The target is a deazaflavin-dependent nitroreductase from Streptomyces.

Target sequence: MHRLTRGKVLLSARMLPGVILTARGAKTGEPRTTPLACMPEDGGVSWLLIGSNFGRPGHPAWTGNLLKNPDADVSWQGQDIAVRARLLEGAERAAAWQAVLRFWPPYATYQARIEREIRLFRLERR

Starting binder sequence: MPFSKEEIREMFKPFNKMAVKHLKSKGFSDEKVREQLLFTIDEALEPMGDEDFLEEVRKDLDKLIQ

The predicted pose of the binder on its target:
């Protein structure tokens, strides 16, 4: 039973929309290119990026990069777009997290298994 | 219930394919594409402490570039 469920989760994860994030490294300032799943908002007006790190305990490095260097670029559907990343907190995060869970429910399972709060960023066009 | 290593490997393939296409469209040589994406792959996966798995993901990238 759970093997079939995991197979469906894996297939759905591979079908998630994605962006190519280019952000400056927190330590070096050098551009870092990271392909990421995303939740597009309003058809690509903005994007939520979810720092789940595959359900592993540590924060993914790209989240630290955006905390230090929030001006970044995304490639979305073949177009380069300048963005500014904003870490969501409080009530705004809570509402966005509910939208993320409706978008891809397995994120709830990953949050339940790690002690850190998953970092959730809204990337807005600048 | 974190993603297994095999699930992570399979999730990386379509996203790395997209990233290779993107960087090539920017005029990067195969060598420069490899350098850029290996850096972020290593940064993501080195904390897992499994060098054999990391090498498998690196080889998957090489196949995508070629």
């Amino acid at each position: 039973m759970h093997r079939l469920t995991r197979g469906k989760v894996l297939l759905s994860a591979r079908m998630l929309p994605g962006v190519i994030l280019t952000a400056r490294g927190a330590k070096t300032g050098e551009p870092r290119t990271t392909p990421l799943a995303c939740m597009p908002e309003d058809g690509g007006v903005s994007w939520l990026l979810i720092g789940s790190n595959f359900g592993r305990p540590g924060h993914p490095a790209w989240t630290g990069n955006l905390l230090k260097n929030p001006d970044a670029d995304v490639s979305w559907q073949g177009q380069d777009i300048a963005v500014r990343a904003r870490l969501l907190e409080g009530a705004e995060r809570a509402a966005a997290w509910q939208a993320v869970l409706r978008f891809w429910p397995p994120y709830a399972t990953y949050q339940a298994r790690i002690e850190r709060e998953i970092r959730l960023f809204r990337l807005e066009r600048r | 219930m974190p993603f297994s290593k095999e699930e992570i490997r399979e999730m990386f393939k379509p996203f790395n394919k997209m990233a290779v296409k993107h960087l090539k469209s920017k005029g990067f040589s195969d060598e420069k594409v490899r350098e850029q994406l290996l850096f972020t792959i290593d940064e993501a996966l080195e904390p897992m402490g499994d060098e054999d798995f990391l090498e498998e993901v690196r080889k998957d990238l090489d196949k995508l570039i070629q």

Every structure and every effect on binding described here comes from computer prediction, and none has been measured.

The first mutant, T40F, underperforms the starting design in silico. In the binder's second helix, T40 lies against the target's T33 and hydrogen bonds to its backbone. Phenylalanine cannot make that bond and rests on the target's T34 and P35 instead. Farther away, the binder's M1 gains a hydrogen bond, but its F3, I8 and M11 all lose some packing, which suggests that the bulky ring disturbs how the binder sits. The starting design remains the reference, the design that new mutants are built on and compared with.

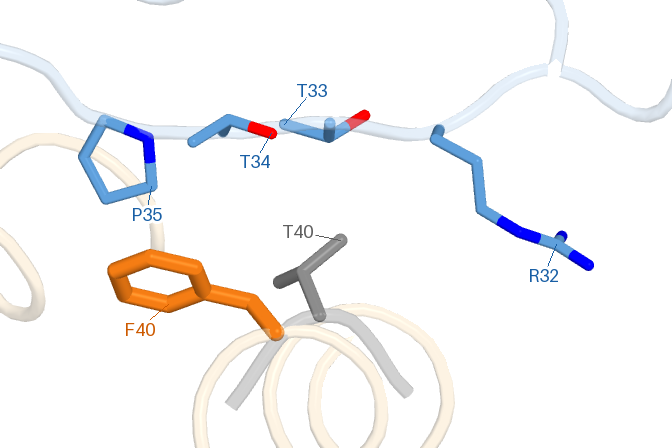
T40F beside the target's R32, T33, T34 and P35, with the old side chain in gray, the new one in orange and target residues in blue. These views use one predicted model apiece and draw its polar contacts as dashes; the text follows the consensus of the predictions, so the two can differ.

M48E is predicted to impair binding. M48, also in the second helix, packs against the target's R56. A glutamate might be expected to pair with that arginine, yet it finds no lasting partner, and the binder's F3 shifts from the target's F54 to L10. An opposite charge nearby does not guarantee a salt bridge.

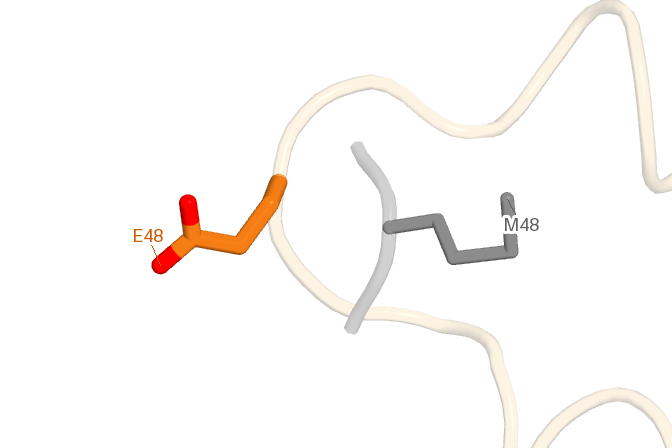
M48E, with the old binder laid onto the new pose and no target residue near enough to draw.

F3V leaves predicted binding about the same. F3, in the binder's N-terminal loop, touches the target's F54, W104 and Y110 and makes a backbone hydrogen bond to R56. Valine keeps only F54 and Y110. Meanwhile, the binder's M1 gains a backbone hydrogen bond to the target's R113, and its E7 loses a salt bridge to the target's R6. The large ring appears dispensable, but the reference is unchanged.

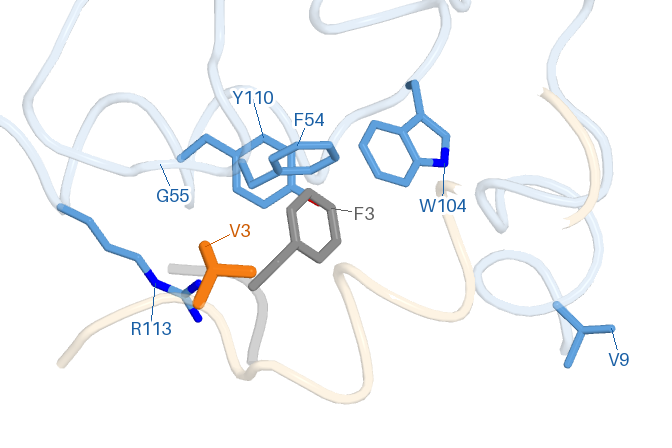
F3V among target residues including F54, W104, Y110 and R113.

At the same position, F3S outperforms the reference in silico. Serine gives up the ring's contacts and hydrogen bonds to the target's Y110. The changes at the binder's M1 and E7 match those seen with valine, so they hardly explain the difference. More likely, a small polar side chain suits this spot beside the tyrosine. The F3S mutant becomes the reference.

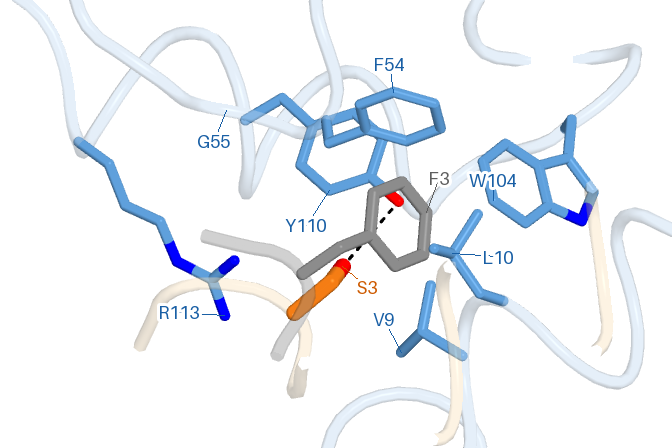
F3S among target residues including L10, F54, Y110 and R113.

F39Y has no clear effect on predicted binding. In the second helix, F39 packs against the target's R32. Tyrosine preserves that contact and adds a hydrogen bond to the arginine, while the binder's M18 loses touch with the target's V19. A new hydrogen bond may merely replace one to water, and the swap is not kept.

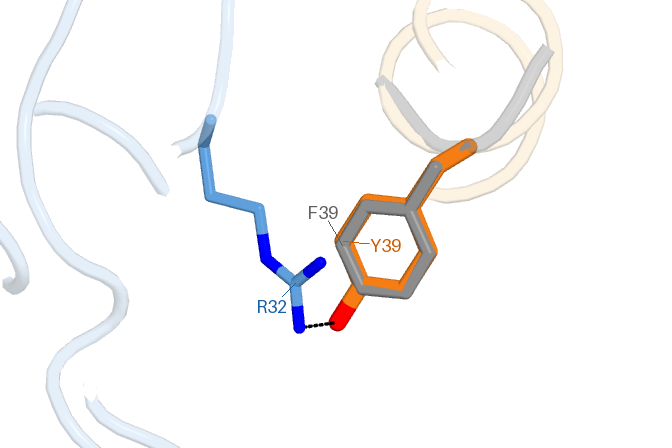
F39Y next to the target's R32.

E43R is predicted to impair binding severely. E43, in the second helix, rests against the target's A61. With arginine there, the binder can no longer be placed on the target with confidence, so there are no new contacts to interpret. A longer, positive side chain may be unwelcome on a surface that already carries arginines such as R32 and R56.

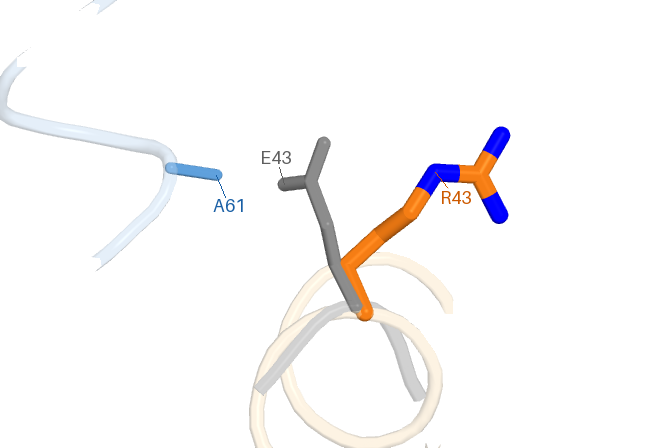
E43R near the target's A61, with the mutant laid onto the earlier design's pose.

M18F also underperforms by a wide margin in silico. From the first helix, M18 lies across the target's strand residues G18, V19 and I20. The phenylalanine mutant has no reliable bound arrangement. Both side chains are hydrophobic, so shape is the likely issue: methionine can bend to follow a strand, whereas a rigid ring cannot.

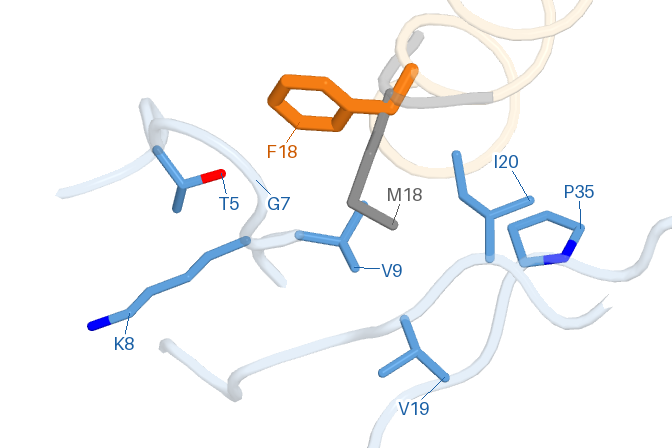
M18F with target residues including V19, I20 and P35.

With E43P, predicted binding falls far below the reference. Proline drops the contact with the target's A61. The binder's T40 picks up the target's T34, but its M1 and M18 lose their contacts with the target's R113 and V19. Proline lacks the backbone NH that a helix needs and may distort this one. Since arginine also fares badly, glutamate itself may matter here, although its modest contact does not show why.

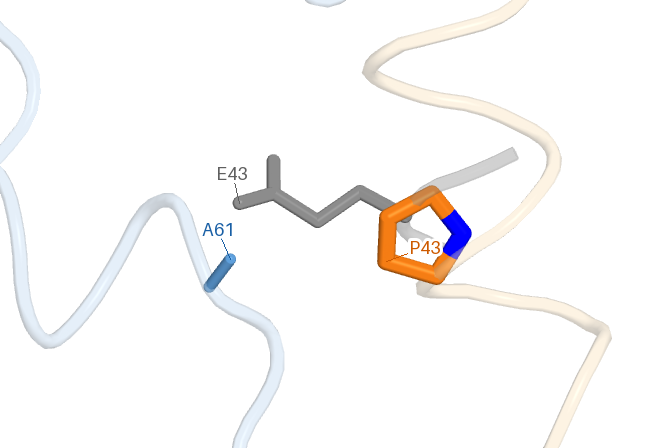
E43P near the target's A61.

F15T is predicted to weaken binding greatly. F15 extends from the first helix over the target's P35, L36 and A37, a nonpolar stretch of strand. After the swap, the binder's position is uncertain. Threonine is much smaller and partly polar, and probably cannot cover this patch, which points to F15 as an anchor.

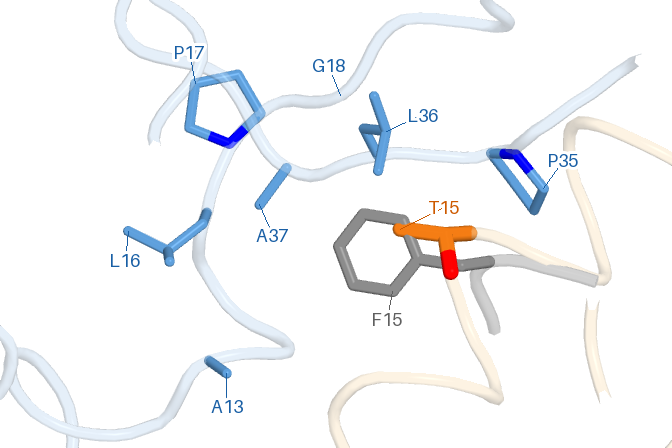
F15T with target residues including A13, G18, P35, L36 and A37.

M48F underperforms in silico. Phenylalanine packs against the target's R56 just as methionine does, but the binder's M1 loses its hydrogen bond to the target's R113, and its M18 leaves the target's V19. The local contact does not explain the decline. Taken with M48E, the result suggests that a flexible nonpolar chain suits this position better than a charge or a ring.

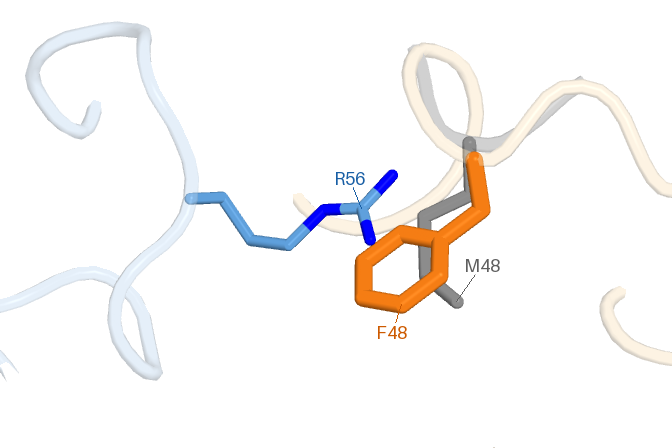
M48F against the target's R56.

A19T brings a large predicted loss of binding. A19, in the first helix, sits directly against the target's P35, and the threonine mutant yields no dependable model of the complex. Where a helix comes this close to its partner, even a small branched side chain may push the two apart. Threonine is also less suited to a helix than alanine.

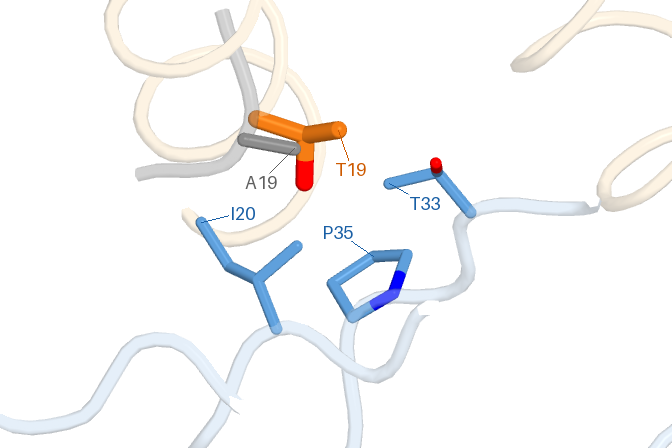
A19T with the target's I20, T33 and P35.

For N16H, the prediction is weaker binding. This first-helix position only grazes the target's P35, whether it holds asparagine or histidine. The one noted change is that the binder's M18 slips off the target's V19. That also happens with the neutral F39Y, so the contacts leave this result unexplained.

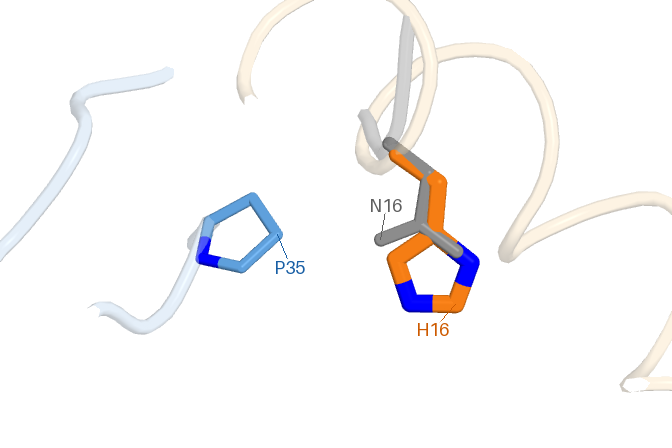
N16H near the target's P35.

I8V underperforms the reference in silico. I8, early in the first helix, packs against the target's F54. Valine still reaches that ring, and the binder's S3 even gains a backbone hydrogen bond to the target's R56. Valine is one carbon smaller, however, and may fit against F54 less snugly.

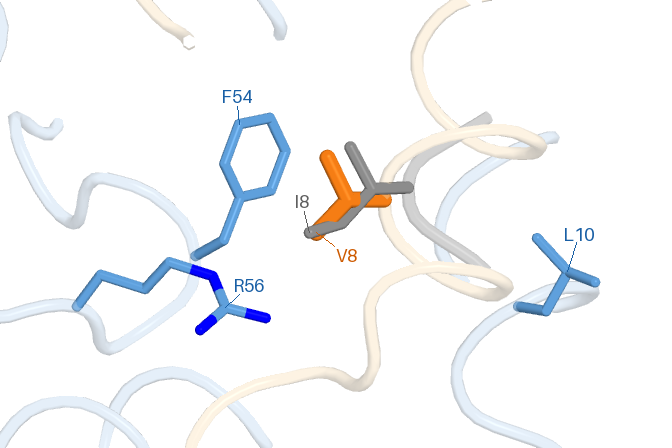
I8V with the target's L10, F54 and R56.

I8T is likewise predicted to impair binding. Threonine loses the target's F54 and only brushes R56. The neighboring loop lets go as well, as the binder's M1 and S3 lose their hydrogen bonds to the target's R113 and Y110. Both swaps at position 8 fit the idea that F54 needs a nonpolar partner with isoleucine's reach.

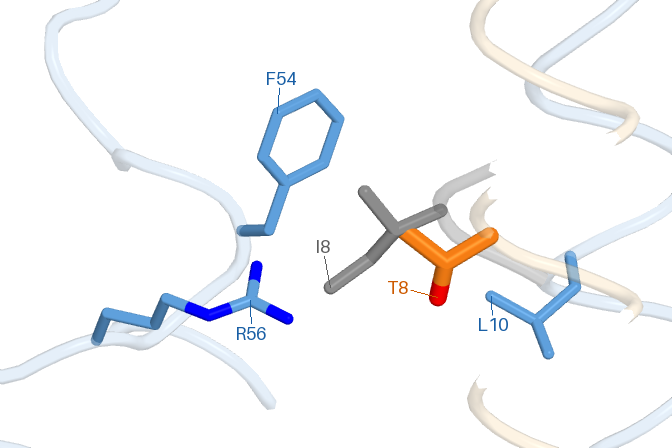
I8T with the target's L10, F54 and R56.

Q36D underperforms in silico. Q36, in the second helix, makes only glancing contact with the target's P31 and T33. Aspartate engages more closely, packing against R32, forming a salt bridge with it and hydrogen bonding to the backbone of T33. Elsewhere, though, the binder's E10 and P14 both lose the target's R14, and its M1 loses R113. The local gain seems to be outweighed by these distant losses, so a swap has to be judged across the whole interface.

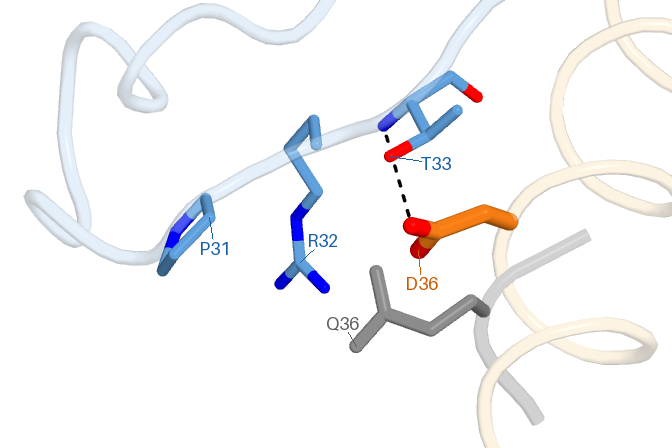
Q36D with the target's P31, R32 and T33.

H22R is predicted to improve binding. In the first helix, H22 packs against the target's I20 and S75 and hydrogen bonds to S75. Arginine keeps the I20 contact and that bond, then reaches farther to pack against G78, hydrogen bond to its backbone and form a salt bridge with D80. Its length and positive charge appear well matched to this group of oxygen atoms. The binder's Q36 also gains a hydrogen bond to the target's T33, and its L37 meets the target's P35, while its L23 leaves T33. The reference now carries F3S+H22R.

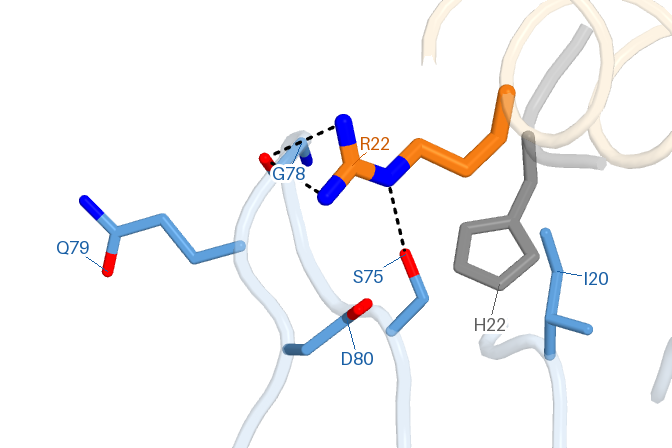
H22R with the target's I20, S75, G78, Q79 and D80.

M1R falls far short of this reference in silico. The binder's first residue makes a backbone hydrogen bond to the target's R113, but as an arginine it scarcely reaches R113. The salt bridge between the binder's E10 and the target's R14 disappears too. Repulsion is a plausible cause, since the swap adds positive charge beside a target arginine.

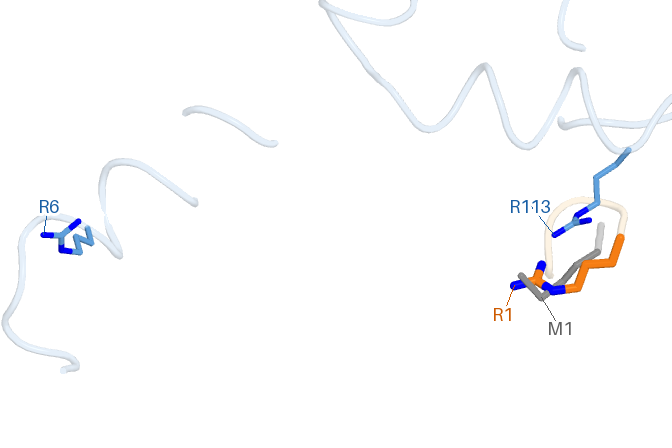
M1R with the target's R6 and R113.

T40A makes little difference to predicted binding. Alanine gives up the hydrogen bond to the backbone of the target's T33 and only skims T33 and T34, while the binder's Q36 adds packing against T33. The bond thus seems expendable, and the earlier decline with T40F more likely reflects bulk. The reference keeps its threonine.

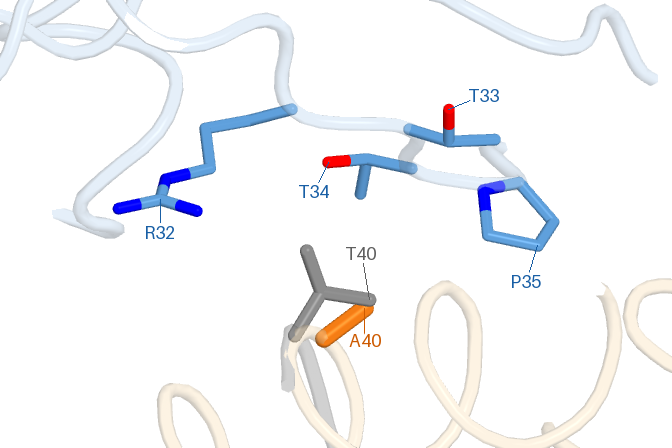
T40A beside the target's R32, T33, T34 and P35.

F39Y, now made on the F3S+H22R reference, again performs about equally in silico. Tyrosine retains the ring's packing against the target's R32 and adds a hydrogen bond to it. In both backgrounds the hydroxyl is tolerated without a clear benefit, and the swap is not carried forward.

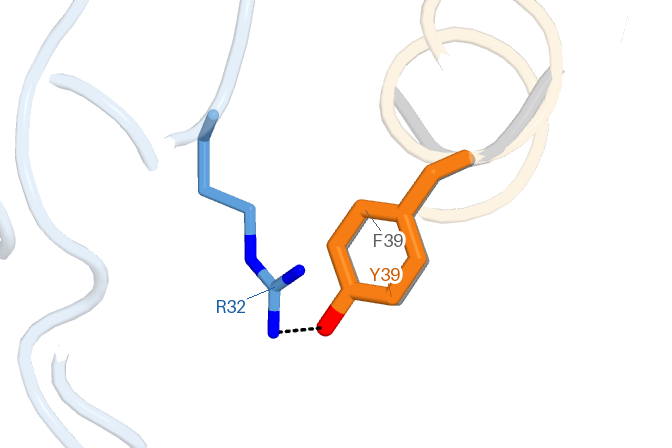
F39Y with the target's R32.

The best design overall is F3S+H22R, which is predicted to bind far better than the starting design.

Final binder sequence: MPSSKEEIREMFKPFNKMAVKRLKSKGFSDEKVREQLLFTIDEALEPMGDEDFLEEVRKDLDKLIQ

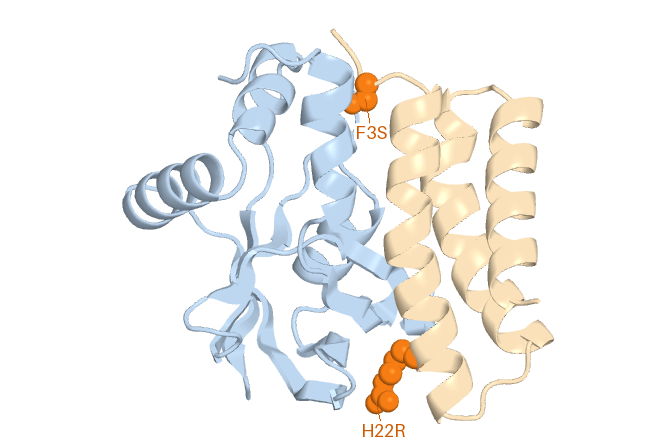
The whole final complex, with the target in pale blue, the binder in pale orange and the side chains that differ from the start as orange spheres.

For this target, the predictions favor a first helix that fits closely against nonpolar surfaces. They call for a large hydrophobic side chain at binder position 15, over the target's P35, L36 and A37, a flexible methionine at 18 along G18 and V19, and a small alanine at 19 against P35. Isoleucine is preferred at 8, where it joins the binder's M11 and F12 around the target's F54.

Polar contacts flank this core. Arginine is favored at binder position 22, reaching the target's S75, G78 and D80, and the binder's K26 and E10 pair with the target's D80 and R14. Serine is favored at 3, although its hydrogen bond to the target's Y110 is not a steady feature of the final model. In the second helix, the predictions support keeping glutamate at 43 and methionine at 48, and they accept either phenylalanine or tyrosine at 39 and threonine or alanine at 40.

They disfavor added bulk at binder positions 18, 19 and 40, smaller side chains at 8 and 15, arginine at 1 or 43, proline at 43, and histidine at 16. Nor do they reward simply placing acids near the target's arginines, since aspartate at 36 and glutamate at 48 both lower predicted binding.